A serine, flanked by an aspartate and an exposed phenylalanine, sat in the middle of the site where an antibody Fv was modelled against an acyl carrier protein from Actinomycetes. Every structure and binding verdict here came from computation, with nothing measured.

Target sequence: MTSALEVVRQEINEQVRQRATAVLMLTSGDPEVEEPNDLGDLDSFSVVQLILSLEDYYQVSLLEDMPTFEGKTFEDLTEFVIERIDRQEAAAEANKAGTAG

Starting antibody: VH: DVQLQESGPSLVKPSQTLSLTCSVTGDSITNGMWSWIRKFPGNRLEYMGYVVREDYAYYNPSLKSRISITRDTSKNQYYLDLNSVTTEDTATYYCANGPLDYWGQGTLVTVSA VL: DIVLTQSPATLSVTPGNSVSLSCRASQSVSKVLHWYQQKSHESPRLLIKFANKLQSGIPSRFSGSGSGTDFTLSINSVETEDFGMYFCQQSLMWTQTFGGGTKLEIK

Backbone model:
Amino acid sequence: MTSALEVVRQEINEQVRQRATAVLMLTSGDPEVEEPNDLGDLDSFSVVQLILSLEDYYQVSLLEDMPTFEGKTFEDLTEFVIERIDRQEAAAEANKAGTAG
Amino acid sequence: DVQLQESGPSLVKPSQTLSLTCSVTGDSITNGMWSWIRKFPGNRLEYMGYVVREDYAYYNPSLKSRISITRDTSKNQYYLDLNSVTTEDTATYYCANGPLDYWGQGTLVTVSA
Amino acid sequence: DIVLTQSPATLSVTPGNSVSLSCRASQSVSKVLHWYQQKSHESPRLLIKFANKLQSGIPSRFSGSGSGTDFTLSINSVETEDFGMYFCQQSLMWTQTFGGGTKLEIK
């Protein structure tokens, strides 16, 4: 049985891959583009569009760190998205508790 | 049918700030990325950076301390500010969309005493 | 930064003949390499994206090939309107870079 965390990871990975393919179709002008294998198949403009799409969907901040992001795979990006969601939720919980900084 | 047009001074003195405006028609600048590129004498092209949203821009590291790219969605315009210019900043400046398939006509800016 | 080296710097050709322009990257850019034409007093015009994808409105005599570090722009049966500068550009990296250009001129 897949754990709840593994289900979320798989769902985020599917969103990453699906959106990467859609962006590449648009930026290359090729509606029959094959699914990209990793981020190295996307140009930096397509990566920005992918990141903006993920930011909007998950309501997290990603783009500012992408120039220093060292991951190459969609799994690496999936883990990055998970980390940012967790960081944002932790910050929101700290603010609710009224804990000083 | 996106169109971009640069405007601003053609002559700037050393140590001043070079300020340019790109006016965009045929698309809203709230969507996508909007870039600045410059071409030096001798045909060398340099990607300067882009703006996305009001709170994010990317800058070429060679320019990072001197450059600012901003936008005004109510005017459908975006801007280049380059601080502390020298004669080495003399170039033709282009605005362009993110994928660089629509370019402005370019504006020559000369930095001279 | 990824350095793109274009050769030759100048290429003289008689209209009707075919030419190839070279772009070499200092490290692999996969297929994320684009070609532009720039004529005197004009803005760059995008010809080819992603090494080999000919853009709408560009004549079919233009084609591109390559992957990794070595890329070629080919023009079959050069026409008089084809003379000008040609630039390659990579956008794999956040700091995008351009080649130094090849001038295509009448022989």

HC and LC mark the antibody's heavy and light chains, and residues without a chain label are the target's. Numbering runs sequentially along each chain, following no antibody scheme.

At the start, LC S91 and LC Q96 hydrogen-bonded to that serine, S44, while HC M33 and LC W94 covered the hydrophobic surface around F45 and V48. LC F50 lay against L24, S28 and D43, and salt bridges joined HC R53 to E55 and LC K53 to D30.

## Mutant 1

The substitutions were HC Y56H, HC P99M and LC W94L, and the predicted verdict was strongly destabilizing for binding. LC W94 had spanned S44, V47, V48, M66 and P67 and hydrogen-bonded to the M66 backbone, which a leucine side chain cannot do. HC Y56 had touched L63 and E64, and HC P99 had touched F45. The mutant could not be placed reliably, so lost aromatic coverage was only a plausible cause.

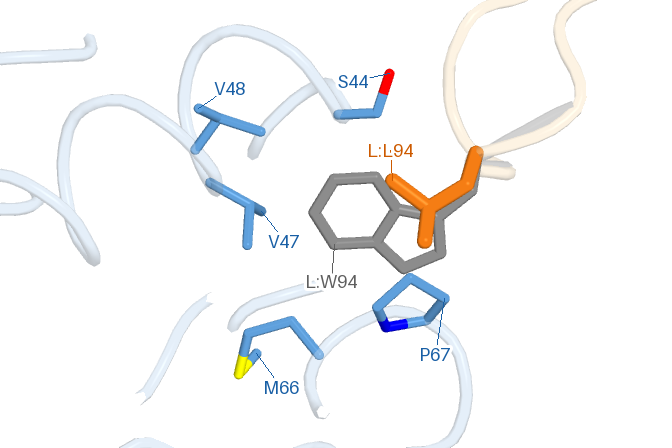
LC W94L is shown with the old side chain gray, the new one orange, and target S44, V47, V48, M66 and P67 blue. The close-ups each come from a single predicted structure, whose polar contacts are dashed; the description keeps to bonds found in a majority of the models.

## Mutant 2

Carrying HC V52I, HC R53E and LC F50L, the antibody was predicted to attach far less firmly. No dependable structure emerged. The charge reversal probably turned attraction to E55 into repulsion, but the mutant also lost the ring against L24 and enlarged the side chain beside L52 and L63.

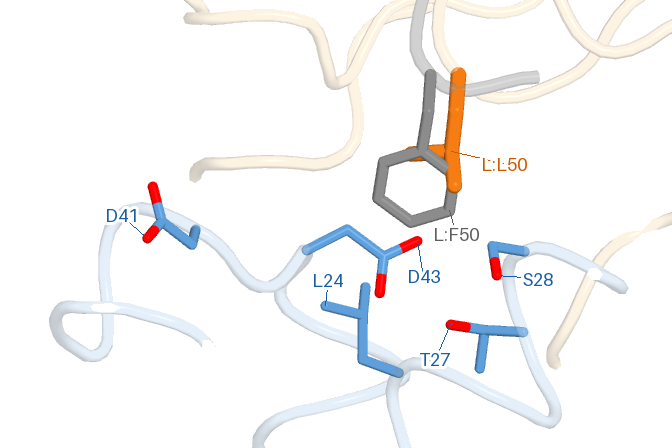
LC F50L is shown with target L24, T27, S28 and D43.

## Mutant 3

Introducing HC Y58R and LC V32K gave tighter predicted binding, and both were carried forward. The long LC lysine kept the valine's contact with D43 and reached the backbone of G40 and L42 to form hydrogen bonds. HC R58 gave up the tyrosine's contact with P67 and found no steady partner. Elsewhere, LC Q55 gained a bond to the S28 backbone. The new bonds may have helped, though neither substitution was tested alone.

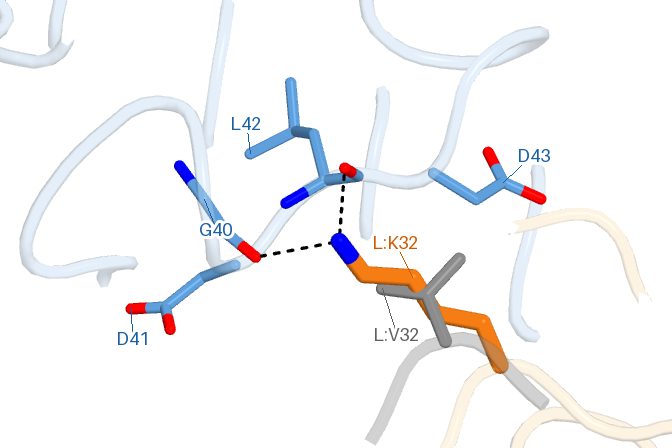
LC V32K is shown with target G40, D41, L42 and D43.

## Mutant 4

All told, the mutant with HC D55N and LC K53L bound about the same in the model and was not kept. The asparagine removed a negative charge near E64, while the leucine forfeited the salt bridge to D30. These effects may have cancelled, or both may have been small.

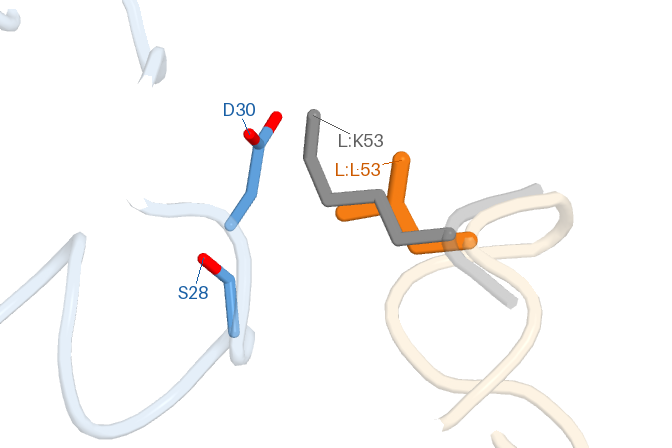
LC K53L is shown with target S28 and D30.

## Mutant 5

For LC Q55E with LC S91P, the computed verdict was severely destabilizing for binding. LC S91 had hydrogen-bonded to D43 and, through its backbone, to S44. Proline lacks both the hydroxyl and the backbone NH, and glutamate cannot replace glutamine as a donor to the S28 backbone. Without a trustworthy pose, both explanations remained inferences.

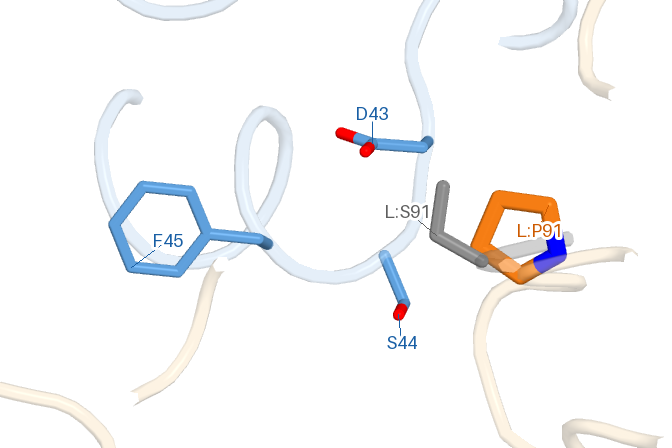
LC S91P is shown with target D43, S44 and F45.

## Mutant 6

With HC P99A and LC F50L, the antibody was expected to hold on much less firmly. HC P99 had only grazed T27 and F45, whereas LC F50 had rested on L24, S28 and D43. That made the lost ring the likelier cause, although removing proline can also loosen a loop, and the mutant's placement was uncertain.

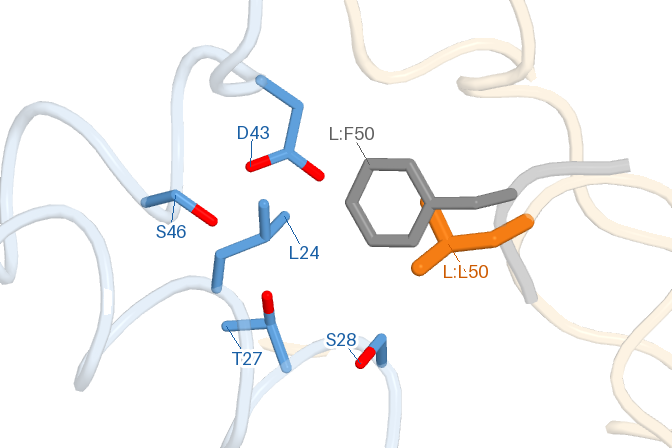
LC F50L is shown beside target L24, T27, S28, D43 and S46.

## Mutant 7

When HC D101V, LC K32V and LC S91D were introduced, predicted binding tightened, making this the best design so far. LC D91 hydrogen-bonded to both the side chain and the backbone of S44. A carboxylate suits the hydroxyl and free NH groups at the start of a helix, which may have outweighed repulsion from nearby D43.

The restored LC V32 traded the lysine's hydrogen bonds for contact along D41, L42 and D43. HC position 101 had no steady partner before or after. The gain belonged to the substitutions as a set.

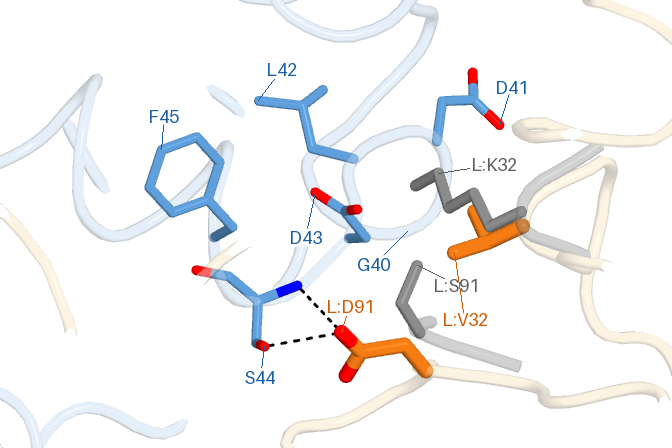
LC S91D and LC K32V are shown with the target stretch from G40 to F45.

## Mutant 8

Overall, the mutant with HC V52D and HC R53Y was predicted to bind far more weakly, and it had no reliable pose. HC V52 had nestled against V48 and L63, a nonpolar setting where aspartate would probably be costly to bury. Tyrosine also removed the positive charge that had paired with E55.

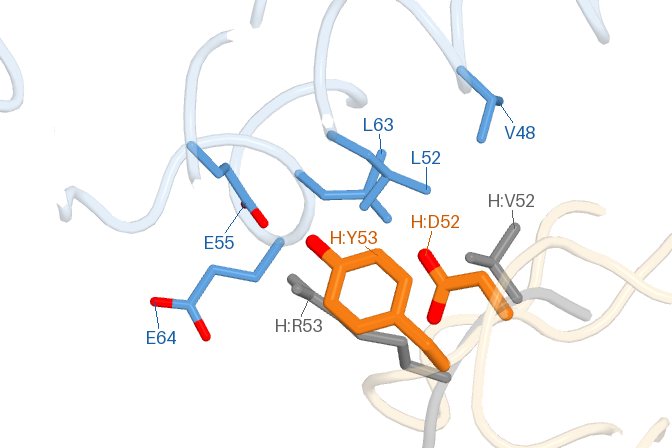
HC V52D and HC R53Y are shown with target V48, L52, E55 and L63.

## Mutant 9

The substitutions HC M33F, HC R53K and HC V101E were computed to destabilize binding. HC K53 stayed against L63 but lost the salt bridge to E55, suggesting that arginine's reach or geometry mattered beyond its charge. HC F33 kept F45 and V48 and added S44, while HC E101 made no lasting contact.

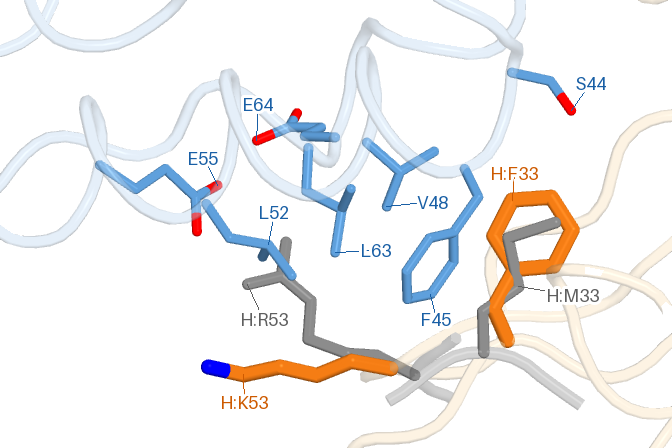
HC M33F and HC R53K are shown with target F45, V48, E55 and L63.

## Mutant 10

Carrying LC N52D and LC D91S, the antibody attached far less firmly in the prediction. It adopted a different pose, with LC S91 bonding to Q15 and R19 instead of S44. LC position 52 had no steady contact in either form. Serine at LC 91 had engaged S44 in earlier designs, so the contacts alone did not explain this shift.

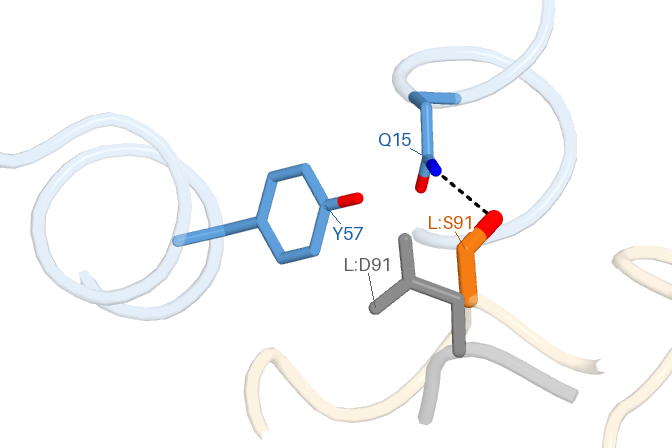
LC D91S is shown with target Q15 and Y57.

## Mutant 11

Introducing HC N31S and LC L92V produced tighter modelled binding, and this became the best design so far. HC position 31 stayed out of steady contact, and LC V92 only brushed G40 and L42, where leucine had leaned on G40. Next door, however, LC D91 gained a backbone-to-backbone hydrogen bond with S44. The branched valine may have adjusted the loop, though its role was not isolated.

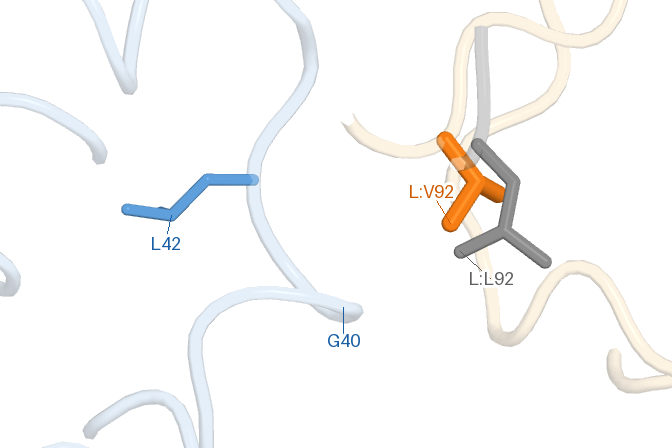
LC L92V is shown with target G40 and L42.

## Mutant 12

All told, the mutant with HC Y56R and LC D91N was expected to bind much more weakly. The tyrosine had covered L63, M66 and P67, a hydrophobic patch presumably less welcoming to arginine. Asparagine kept the aspartate's shape but removed the charge facing S44. No convincing complex was available to separate these effects.

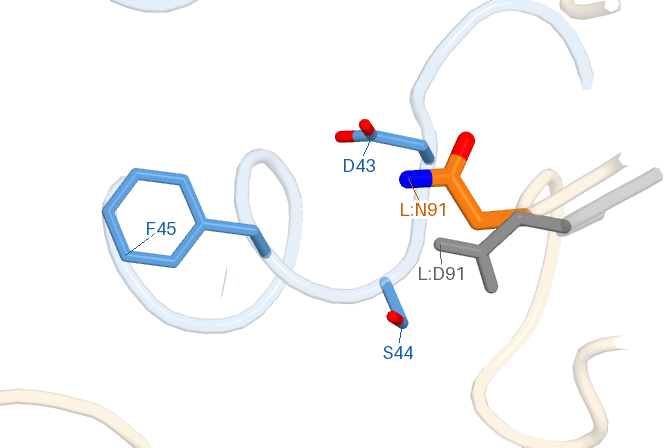
LC D91N is shown with target D43, S44 and F45.

## Mutant 13

For HC R53H, LC H34D and LC F50P, the predicted verdict was heavily destabilizing for binding. HC H53 lost the bridge to E55, and LC D34 lost the histidine's hydrogen bond to D43. LC P50 left the surface around L24, T27 and S28 without its aromatic partner. A new salt bridge from LC K49 to D43 apparently could not compensate.

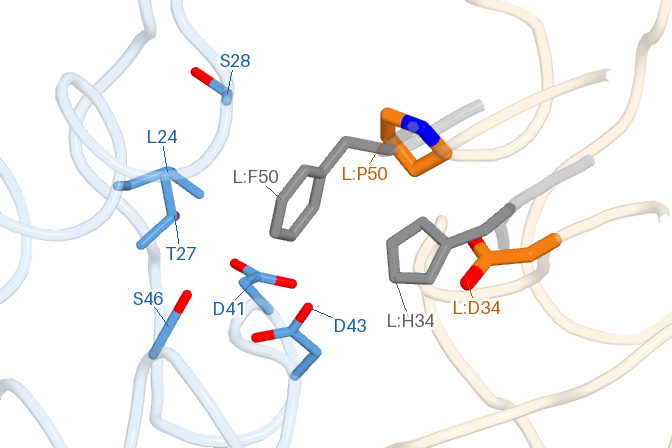
LC F50P and LC H34D are shown with target L24, T27, S28 and D43.

## Mutant 14

Bearing HC D55S, LC F50M and LC M93H, the antibody was modelled as attaching far less firmly. HC S55 replaced a like-charge encounter with a hydrogen bond to E64, seemingly a good exchange. But LC M50 only skimmed L24, S28 and D41, and LC H93 touched K72 instead of L39 and G40. A flexible methionine appeared to be a poor stand-in for the flat ring.

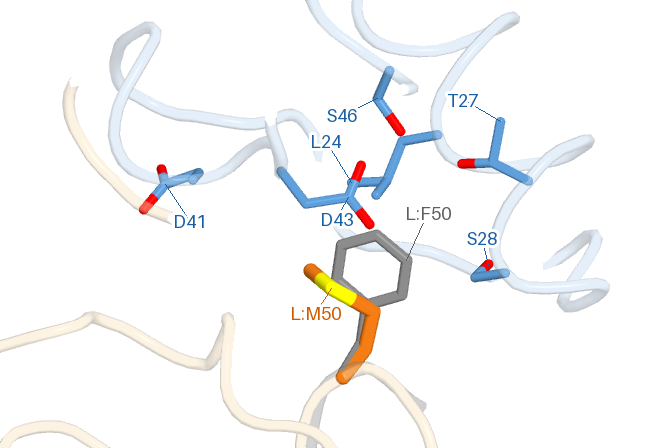
LC F50M is shown with target L24, S28, D41 and D43.

## Mutant 15

With HC Y56P, LC S30T and LC D91E introduced, predicted binding loosened. LC E91 still bonded to the S44 backbone but lost the side-chain and backbone-to-backbone bonds, suggesting that glutamate was too long. HC P56 touched E64 in place of L63, M66 and P67. LC T30 kept the bond to D41 and added another to the G40 backbone.

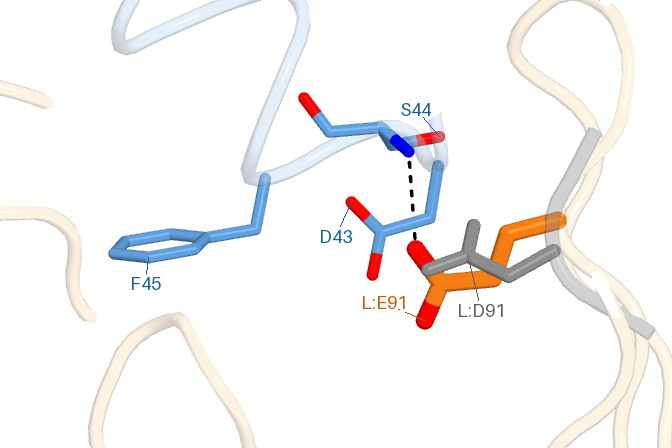
LC D91E is shown with target D43, S44 and F45.

## Mutant 16

On balance, the mutant with HC R53Q and HC G98Y bound more weakly in the model. Neutral HC Q53 settled against L52, giving up E55 and L63. HC Y98 made fuller contact with F45 than glycine had, apparently too little to offset that loss, while HC E54 came close to the like-charged E55.

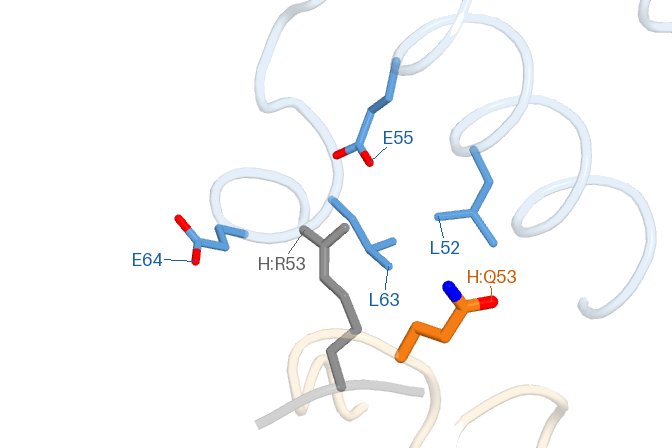
HC R53Q is shown with target L52, E55, L63 and E64.

## Mutant 17

The pair HC M33F and HC R53Y was predicted to destabilize binding. HC F33 touched S44, F45 and V48, just as methionine had. HC Y53 moved from L63 to L52 and replaced the salt bridge to E55 with a hydrogen bond, which seemed the likelier source of the loss.

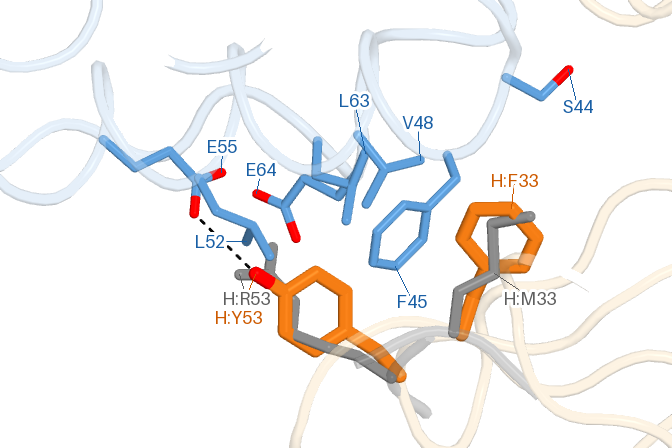
HC M33F and HC R53Y are shown with target F45, V48, L52 and E55.

## The resulting design

Mutant 11 was the best overall, with far stronger predicted binding than the start. It carried HC N31S, HC Y58R, HC D101V, LC S91D and LC L92V, with LC position 32 back at valine.

Final antibody: VH: DVQLQESGPSLVKPSQTLSLTCSVTGDSITSGMWSWIRKFPGNRLEYMGYVVREDYARYNPSLKSRISITRDTSKNQYYLDLNSVTTEDTATYYCANGPLVYWGQGTLVTVSA VL: DIVLTQSPATLSVTPGNSVSLSCRASQSVSKVLHWYQQKSHESPRLLIKFANKLQSGIPSRFSGSGSGTDFTLSINSVETEDFGMYFCQQDVMWTQTFGGGTKLEIK

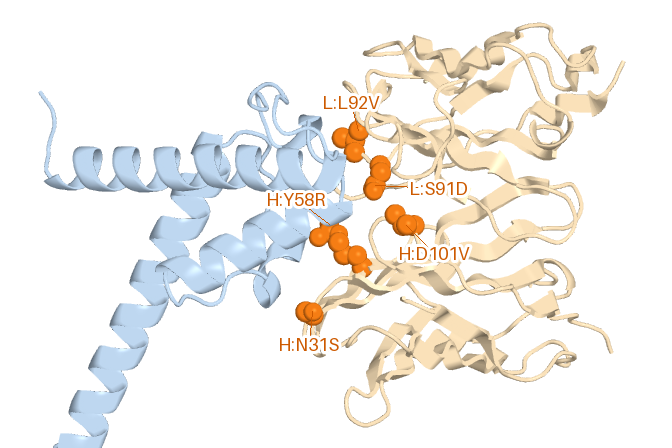
The final complex is shown with the target pale blue, the antibody pale orange and the side chains that differ from the start as orange spheres.

## What the predictions favored

Because substitutions always came in groups, these preferences were inferred from recurring patterns. At the center, the predictions favored close hydrogen bonding to S44 from a short aspartate at LC 91, supported by LC Q96. Once that aspartate was in place, mutants replacing it with serine, asparagine or glutamate all fared worse.

On the flanks, they favored an aromatic ring at LC 50 against L24, T27 and S28, and arginine at HC 53 reaching E55. Every mutant that altered either lost ground. Nonpolar and aromatic side chains at HC M33, HC V52, HC Y56 and LC W94 covered the hydrophobic face formed by F45, V47, V48, L63, M66 and P67.

The predictions argued against putting charges on that face, shrinking its aromatic partners, or placing proline at contact positions. Even conservative replacements, such as lysine for HC R53 or glutamate for LC D91, failed to preserve the modelled bonds, so side-chain length and shape appeared to matter alongside charge.